Student: The target is a polyhydroxyalkanoic acid system protein from Zooshikellaceae, with this sequence: MANIEIKRTHGTTIEKAKQAVQQIADEMQSSMGLTCQWDSDYHLTFKQTGVQGSIKVTEERVEIDVKLNAIMKAFKGTIEQQINQRLDKLIKS

The starting design is an 81-residue minibinder: SRAAARAFGYNLRQLEPSEDEEDGFEDLYDIGVIALERLGLGAEPTRRDRRSFRRIFNEVSRDEFLREFEESKRAMLAALQ

Predicted starting complex, target first:
């Protein structure tokens, strides 16, 4: 069961939405200790201490699921807000 | 930056939880803020985040929180080596 579930209609092409997800992944990888990996063409997984999850890109949506440990659950709202803000910047609606 | 990352790792090694319940909260909250910053999303903790942290701190057992703290500290230090 994911602590953060975001389903966002991207309103663009699947390839442009994938590019936006790649940019978010690049930003997260520039921080220490994060591992991001595309498990298939449109499914990315990521893992860091206390945070793990996936991002799926479909023809219509970007779907993000994040699992947080007890410490990180306290920041759930702030983490979710930052993810949504980055999606807003990268996926024009 | 890498310099900030090394300073972060060094400071983390100095962080130890207090036996006092109020001091223990602050220590655990500090590690949570550090972990939040390491996500690389530019997230900053809010007053609401601190209230949520206190609620969770009060809901879970002290042993569970200390275990989470030590696991997080160990994993962060390992990632910096």
């Amino acid at each position: 069961m994911a602590n953060i579930e975001i389903k966002r209609t991207h309103g663009t092409t699947i390839e442009k939405a994938k590019q936006a997800v790649q940019q978010i992944a690049d930003e997260m990888q520039s921080s220490m200790g994060l591992t991001c990996q595309w498990d298939s063409d449109y499914h990315l997984t990521f893992k860091q201490t206390g945070v793990q999850g996936s991002i799926k890109v479909t023809e219509e949506r970007v779907e993000i699921d994040v699992k947080l440990n007890a410490i990180m659950k306290a920041f759930k709202g702030t983490i979710e807000q930052q993810i949504n803000q980055r999606l807003d910047k990268l996926i024009k609606s | 930056s890498r310099a900030a990352a090394r300073a972060f790792g060094y400071n983390l090694r100095q962080l130890e939880p207090s036996e006092d319940e109020e001091d223990g909260f602050e220590d655990l909250y500090d590690i949570g803020v550090i972990a939040l910053e390491r996500l690389g999303l530019g997230a900053e903790p809010t007053r609401r985040d601190r209230r949520s942290f206190r609620r969770i701190f009060n809901e879970v057992s002290r042993d569970e929180f200390l275990r989470e703290f030590e696991e997080s500290k160990r994993a962060m230090l390992a990632a910096l080596q």

What is the site like?

Tutor: It is largely helical, with nearby loops and strands. The target offers nonpolar side chains such as M28, M32, I71, M72, F75 and I79, among polar ones such as S31, T49, T78 and R86. All structures and binding outcomes here are computed predictions, not measurements.

Student: Binder M76, in helix 4, grazes target T49. What would you expect M76S to do to binding, if anything?

Tutor: Probably nothing, by the prediction. Serine only brushes target M32 and G33, so neither side chain seems to contribute much here. The starting design remains the reference, which each mutant builds on until one improves on it.

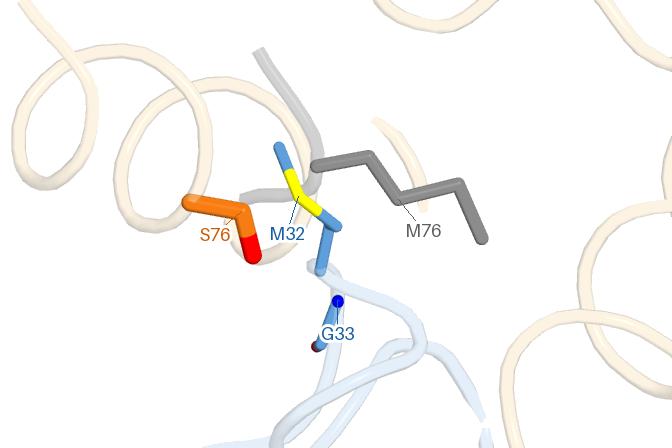
M76S near target M32 and G33, with the old binder laid onto the new pose, the old side chain gray, the new one orange and target residues blue. The close-ups each come from a single predicted structure, whose polar contacts are dashed; the text follows the consensus of the predictions, so the two can differ.

Student: Binder S72, also in helix 4, lightly touches target T49, N69 and I71. What does S72Y do?

Tutor: It strengthens predicted binding. Tyrosine packs against target T49, N69, I71 and M72, and hydrogen-bonds to N69 and the T49 backbone. The larger side chain probably spans a gap that serine leaves open, though contacts also shift elsewhere. This mutant becomes the reference.

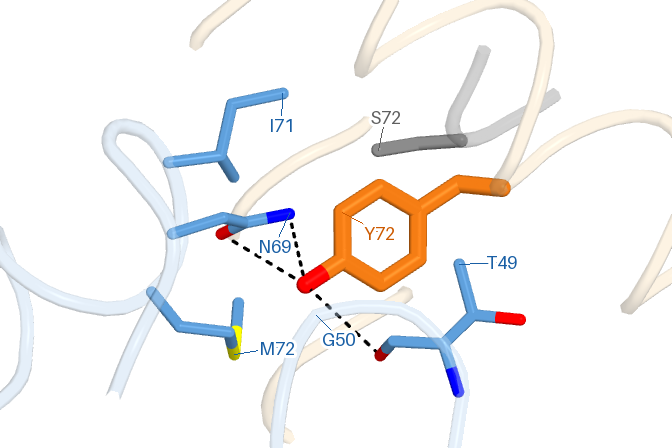
S72Y with target T49, G50, N69, I71 and M72.

Student: Binder loop residue A43 rests against target Q82. Should A43L be considered a gain-of-binding mutant?

Tutor: No, it is predicted to lose binding. Leucine reaches target T78 and I79 as well as Q82, but binder L41 loses its packing against target Q82 and R86. The added bulk may displace the loop.

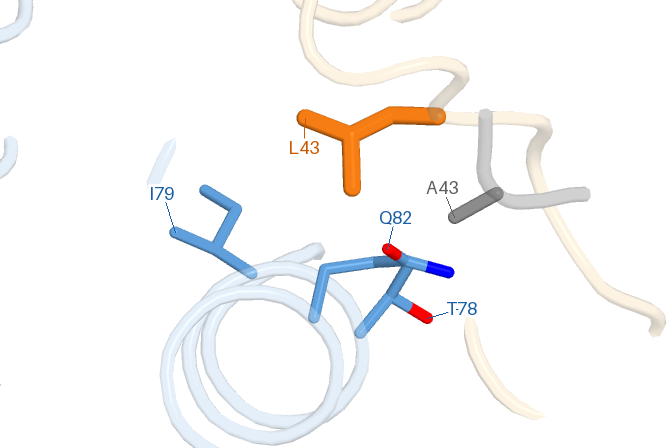
A43L with target T78, I79 and Q82.

Student: Binder D49, in helix 3, lies against target F75 and hydrogen-bonds to T78. What would you expect from D49P?

Tutor: Much weaker predicted binding, with no reliable placement on the target. Proline cannot make that hydrogen bond and restricts the backbone, and either effect could be responsible.

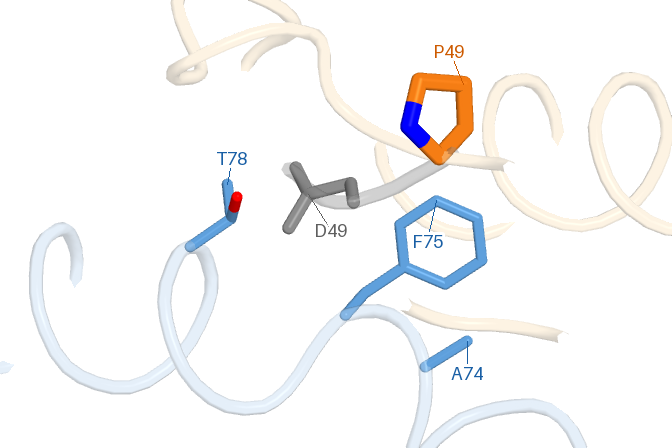
D49P with target A74, F75 and T78.

Student: Binder R38, in helix 2, packs against target M32. What does R38L do to binding?

Tutor: Nothing notable; predicted binding holds steady, and the reference keeps arginine. Leucine also meets target M32, presumably standing in for the nonpolar stem of arginine.

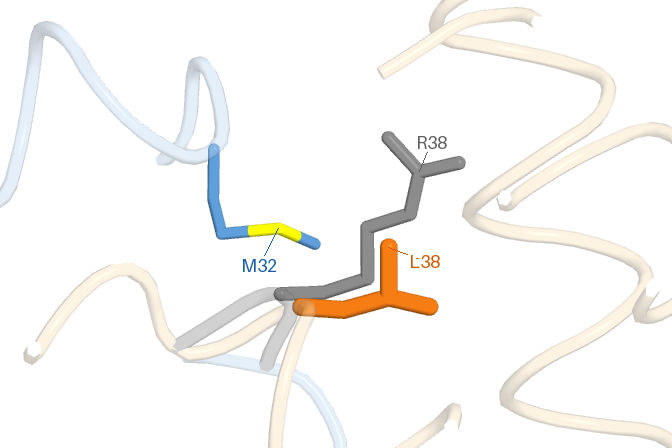
R38L with target M32.

Student: Binder F53, in helix 3, contacts target I71, A74 and F75. Does F53L count as a gain?

Tutor: No, it loses a great deal of predicted binding, and the bound arrangement becomes uncertain. Leucine is nonpolar too, but probably cannot fill the space occupied by the broad, flat ring.

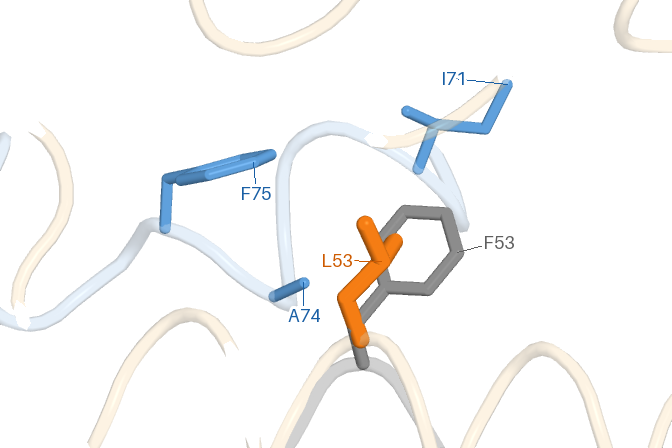
F53L with target I71, A74 and F75.

Student: Binder G40, in the loop after helix 2, skims target S31 and R86. How would you expect G40Y to affect binding?

Tutor: It is predicted to weaken it sharply, leaving no convincing complex. The turn may need glycine's unusual backbone angles, or may simply lack room for a ring.

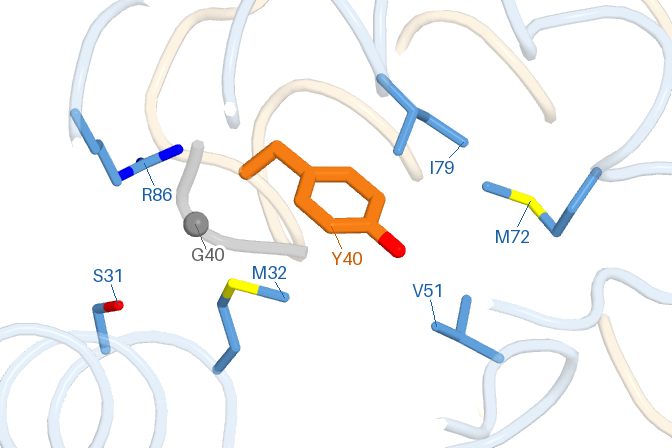
G40Y with target S31, M32, V51, M72, I79 and R86.

Student: Binder E71, in helix 4, just reaches target T49. What does E71D do?

Tutor: Modelled binding stays about level, so the substitution is not kept. Aspartate has the same charge and the same faint contact with target T49, which may be why shortening the side chain matters little.

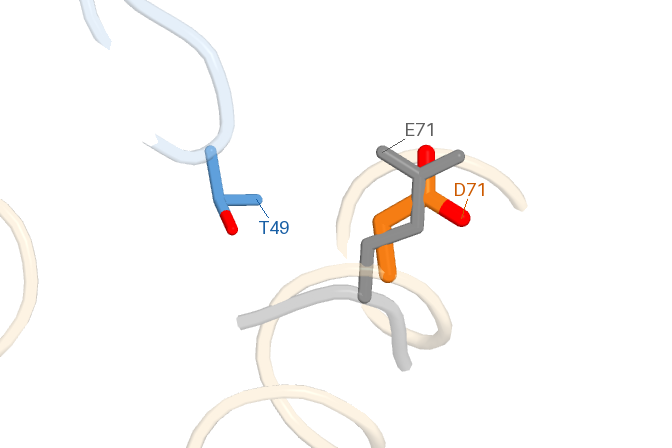
E71D with target T49.

Student: Binder A35, in helix 2, has a glancing contact with target M72. Is A35E a gain-of-binding mutant?

Tutor: No, it is neutral in the prediction, and alanine stays. Glutamate packs against target M72, but binder L39 loses that contact, and binder I56 and V60 lose target A70. The gains and losses may cancel.

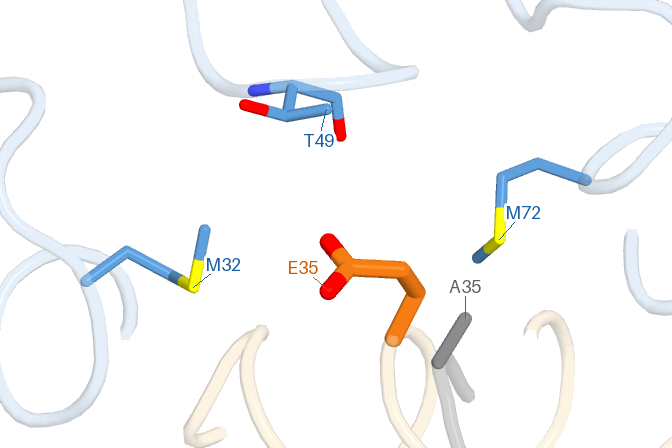
A35E with target M32, T49 and M72.

Student: Binder L36, in helix 2, sits against target F75 and I79. What would you expect L36M to do?

Tutor: Weaken predicted binding severely; no dependable pose emerges. Although the substitution looks conservative, this nonpolar patch probably suits branched leucine better than longer, more flexible methionine.

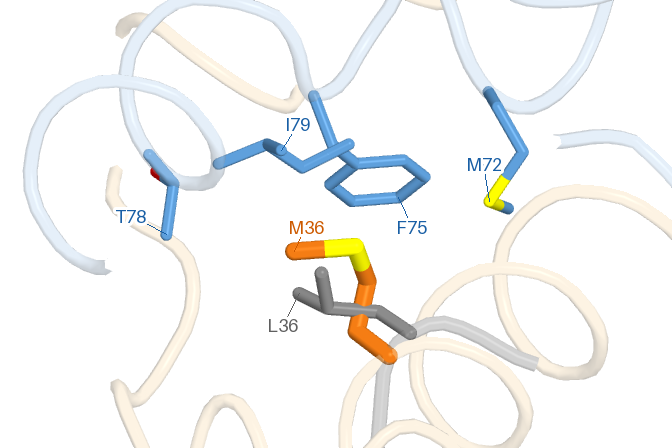
L36M with target M72, F75, T78 and I79.

Student: Back at binder R38, which leans on target M32, what does R38N do?

Tutor: It strengthens computed binding and joins S72Y in the reference. Asparagine keeps the packing and hydrogen-bonds to the backbone of target M32, while its own backbone bonds to target S31. Binder M76 and L80 also gain target M32, and binder L41 moves its packing from target Q82 and R86 to M28. Since leucine is neutral here, the benefit likely comes from a short polar side chain rather than from removing the charge.

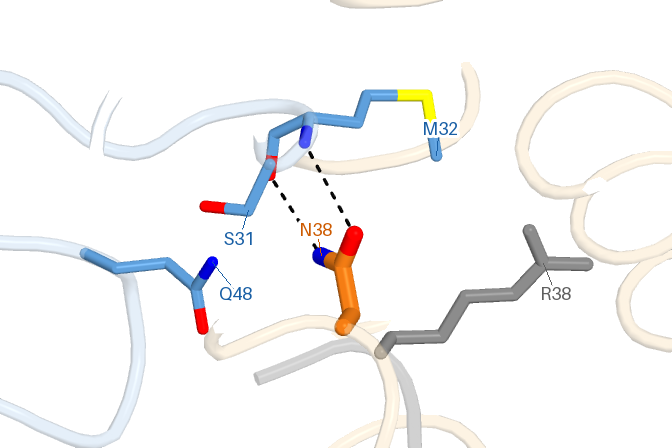
R38N with target S31, M32 and Q48.

Student: Binder F65, in helix 4, packs against target A70 and I71. Should F65Y be considered a gain?

Tutor: No, it loses predicted binding. Tyrosine holds no stable contact with the target, perhaps because its added hydroxyl is too bulky or too polar for this spot.

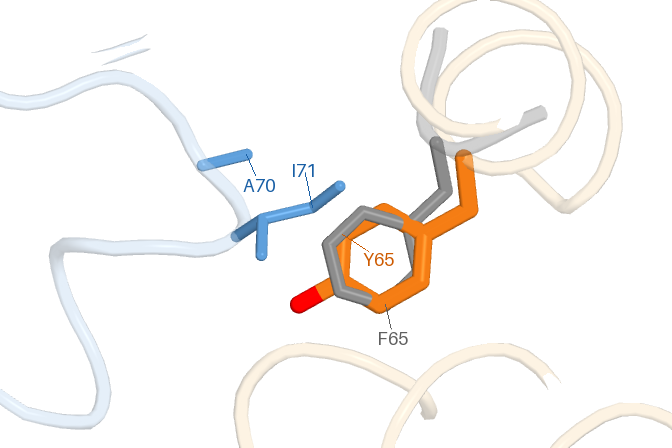
F65Y with target A70 and I71.

Student: Binder loop residue L41 touches target M28, and its backbone hydrogen-bonds to target R86. What do you expect of L41I?

Tutor: Weaker binding, by the prediction. Isoleucine keeps both contacts, adds packing against target Q82 and R86, and makes a backbone bond to Q82. Binder N38, however, loses its bond to the target M32 backbone. Branching close to the backbone may shift the loop, but the contacts do not clearly explain the loss.

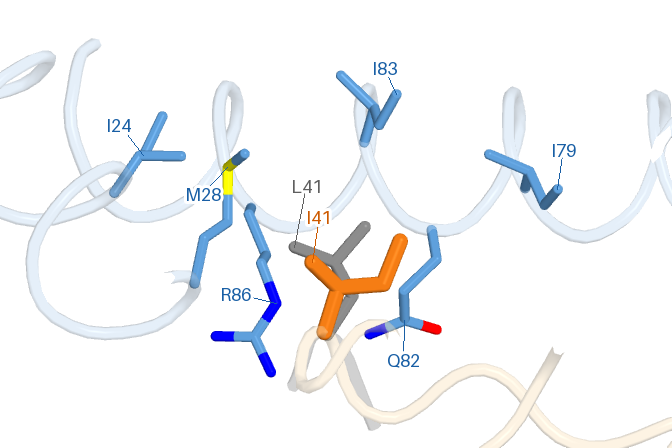
L41I with target I24, M28, I79, Q82, I83 and R86.

Student: And what does L41P do, replacing that same leucine beside target M28 and R86?

Tutor: It greatly weakens modelled binding. Proline only grazes target Q82 and R86, and both the M28 packing and the R86 bond disappear. Its rigid ring probably reshapes the loop.

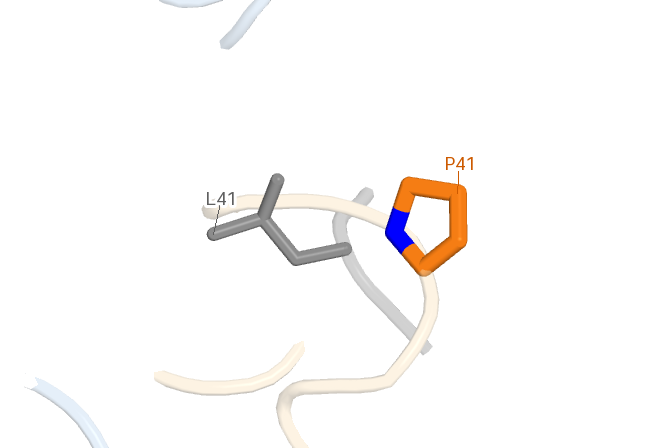
L41P, with the old binder laid onto the new pose.

Student: Binder G32, in helix 2, lies just within reach of target I71 and F75. Does G32A gain binding?

Tutor: No, predicted binding falls. Alanine packs against target F75, while binder F53 loses its contact with that ring. Even a methyl group may crowd this part of the interface.

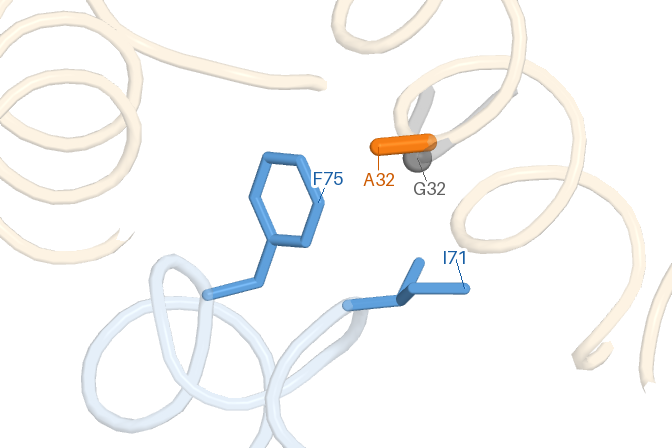
G32A with target I71 and F75.

Student: In the current reference, binder Y72 packs against target T49. What would you expect from Y72L?

Tutor: Weaker predicted binding. Leucine touches target T49 and I71, but binder L39 loses target M72, and target M32 loses its packing with binder M76 and its bond to binder N38. The tyrosine ring may help position those neighbors.

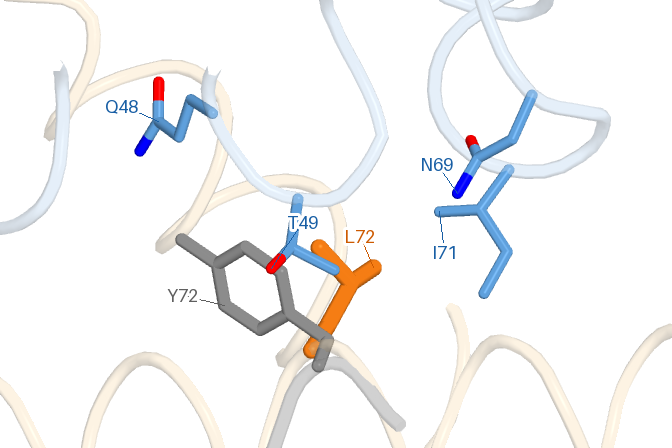
Y72L with target Q48, T49, N69 and I71.

Student: Binder F65 still rests on target A70 and I71. What does F65L do to binding?

Tutor: It strengthens predicted binding and is carried forward. Leucine only brushes those two residues, but binder L36 gains target T78, and the backbones of binder N38 and L39 bond to target Q48 and S31, respectively. Binder L39 and F53 lose target M72 and F75, respectively. With tyrosine worse and leucine better, a smaller side chain may let the binder settle more favorably.

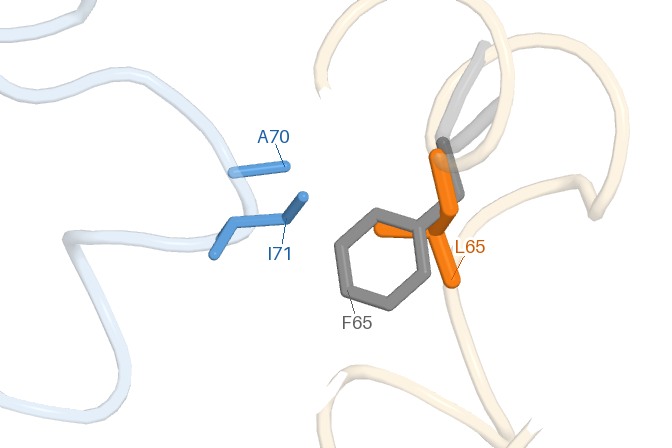
F65L with target A70 and I71.

Student: Which design comes out best overall?

Tutor: R38N+F65L+S72Y, which is predicted to bind far better than the start and has a confidently modelled interface: SRAAARAFGYNLRQLEPSEDEEDGFEDLYDIGVIALENLGLGAEPTRRDRRSFRRIFNEVSRDELLREFEEYKRAMLAALQ

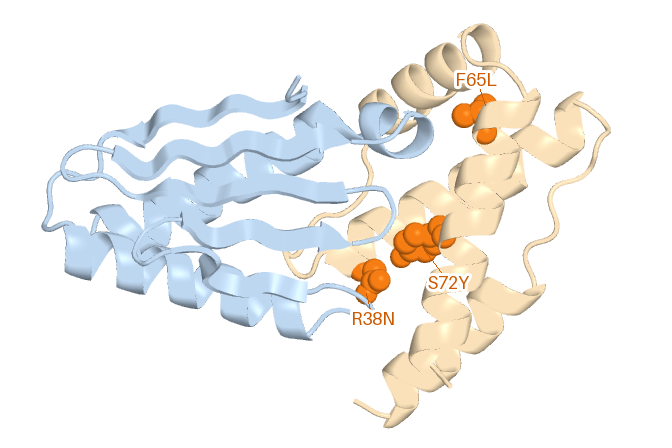
The whole final complex, with the target pale blue, the binder pale orange and the side chains of R38N+F65L+S72Y as orange spheres.

Student: So what does this target want from a binder?

Tutor: The predictions favor a closely fitted nonpolar center, with binder L36 against target F75, T78 and I79, and aromatic binder F53 against target I71 and A74. Beside them, binder D49 hydrogen-bonds to target T78, and glycine is preferred to alanine at binder position 32. In the binder loop, they favor G40 and L41, the leucine reaching target M28 while its backbone bonds to target R86.

Around that center, they favor short, polar asparagine at binder position 38 for the target M32 backbone, tyrosine at 72 beside target T49, and leucine rather than a ring at 65. The substitutions tried at binder positions 35, 71 and 76 make little difference. The predictions argue against proline at binder positions 41 and 49, added bulk at 32, 40 and 43, and even the similar-looking swaps L36M, F53L and L41I. An added local contact appears to help only when the rest of the interface accommodates it.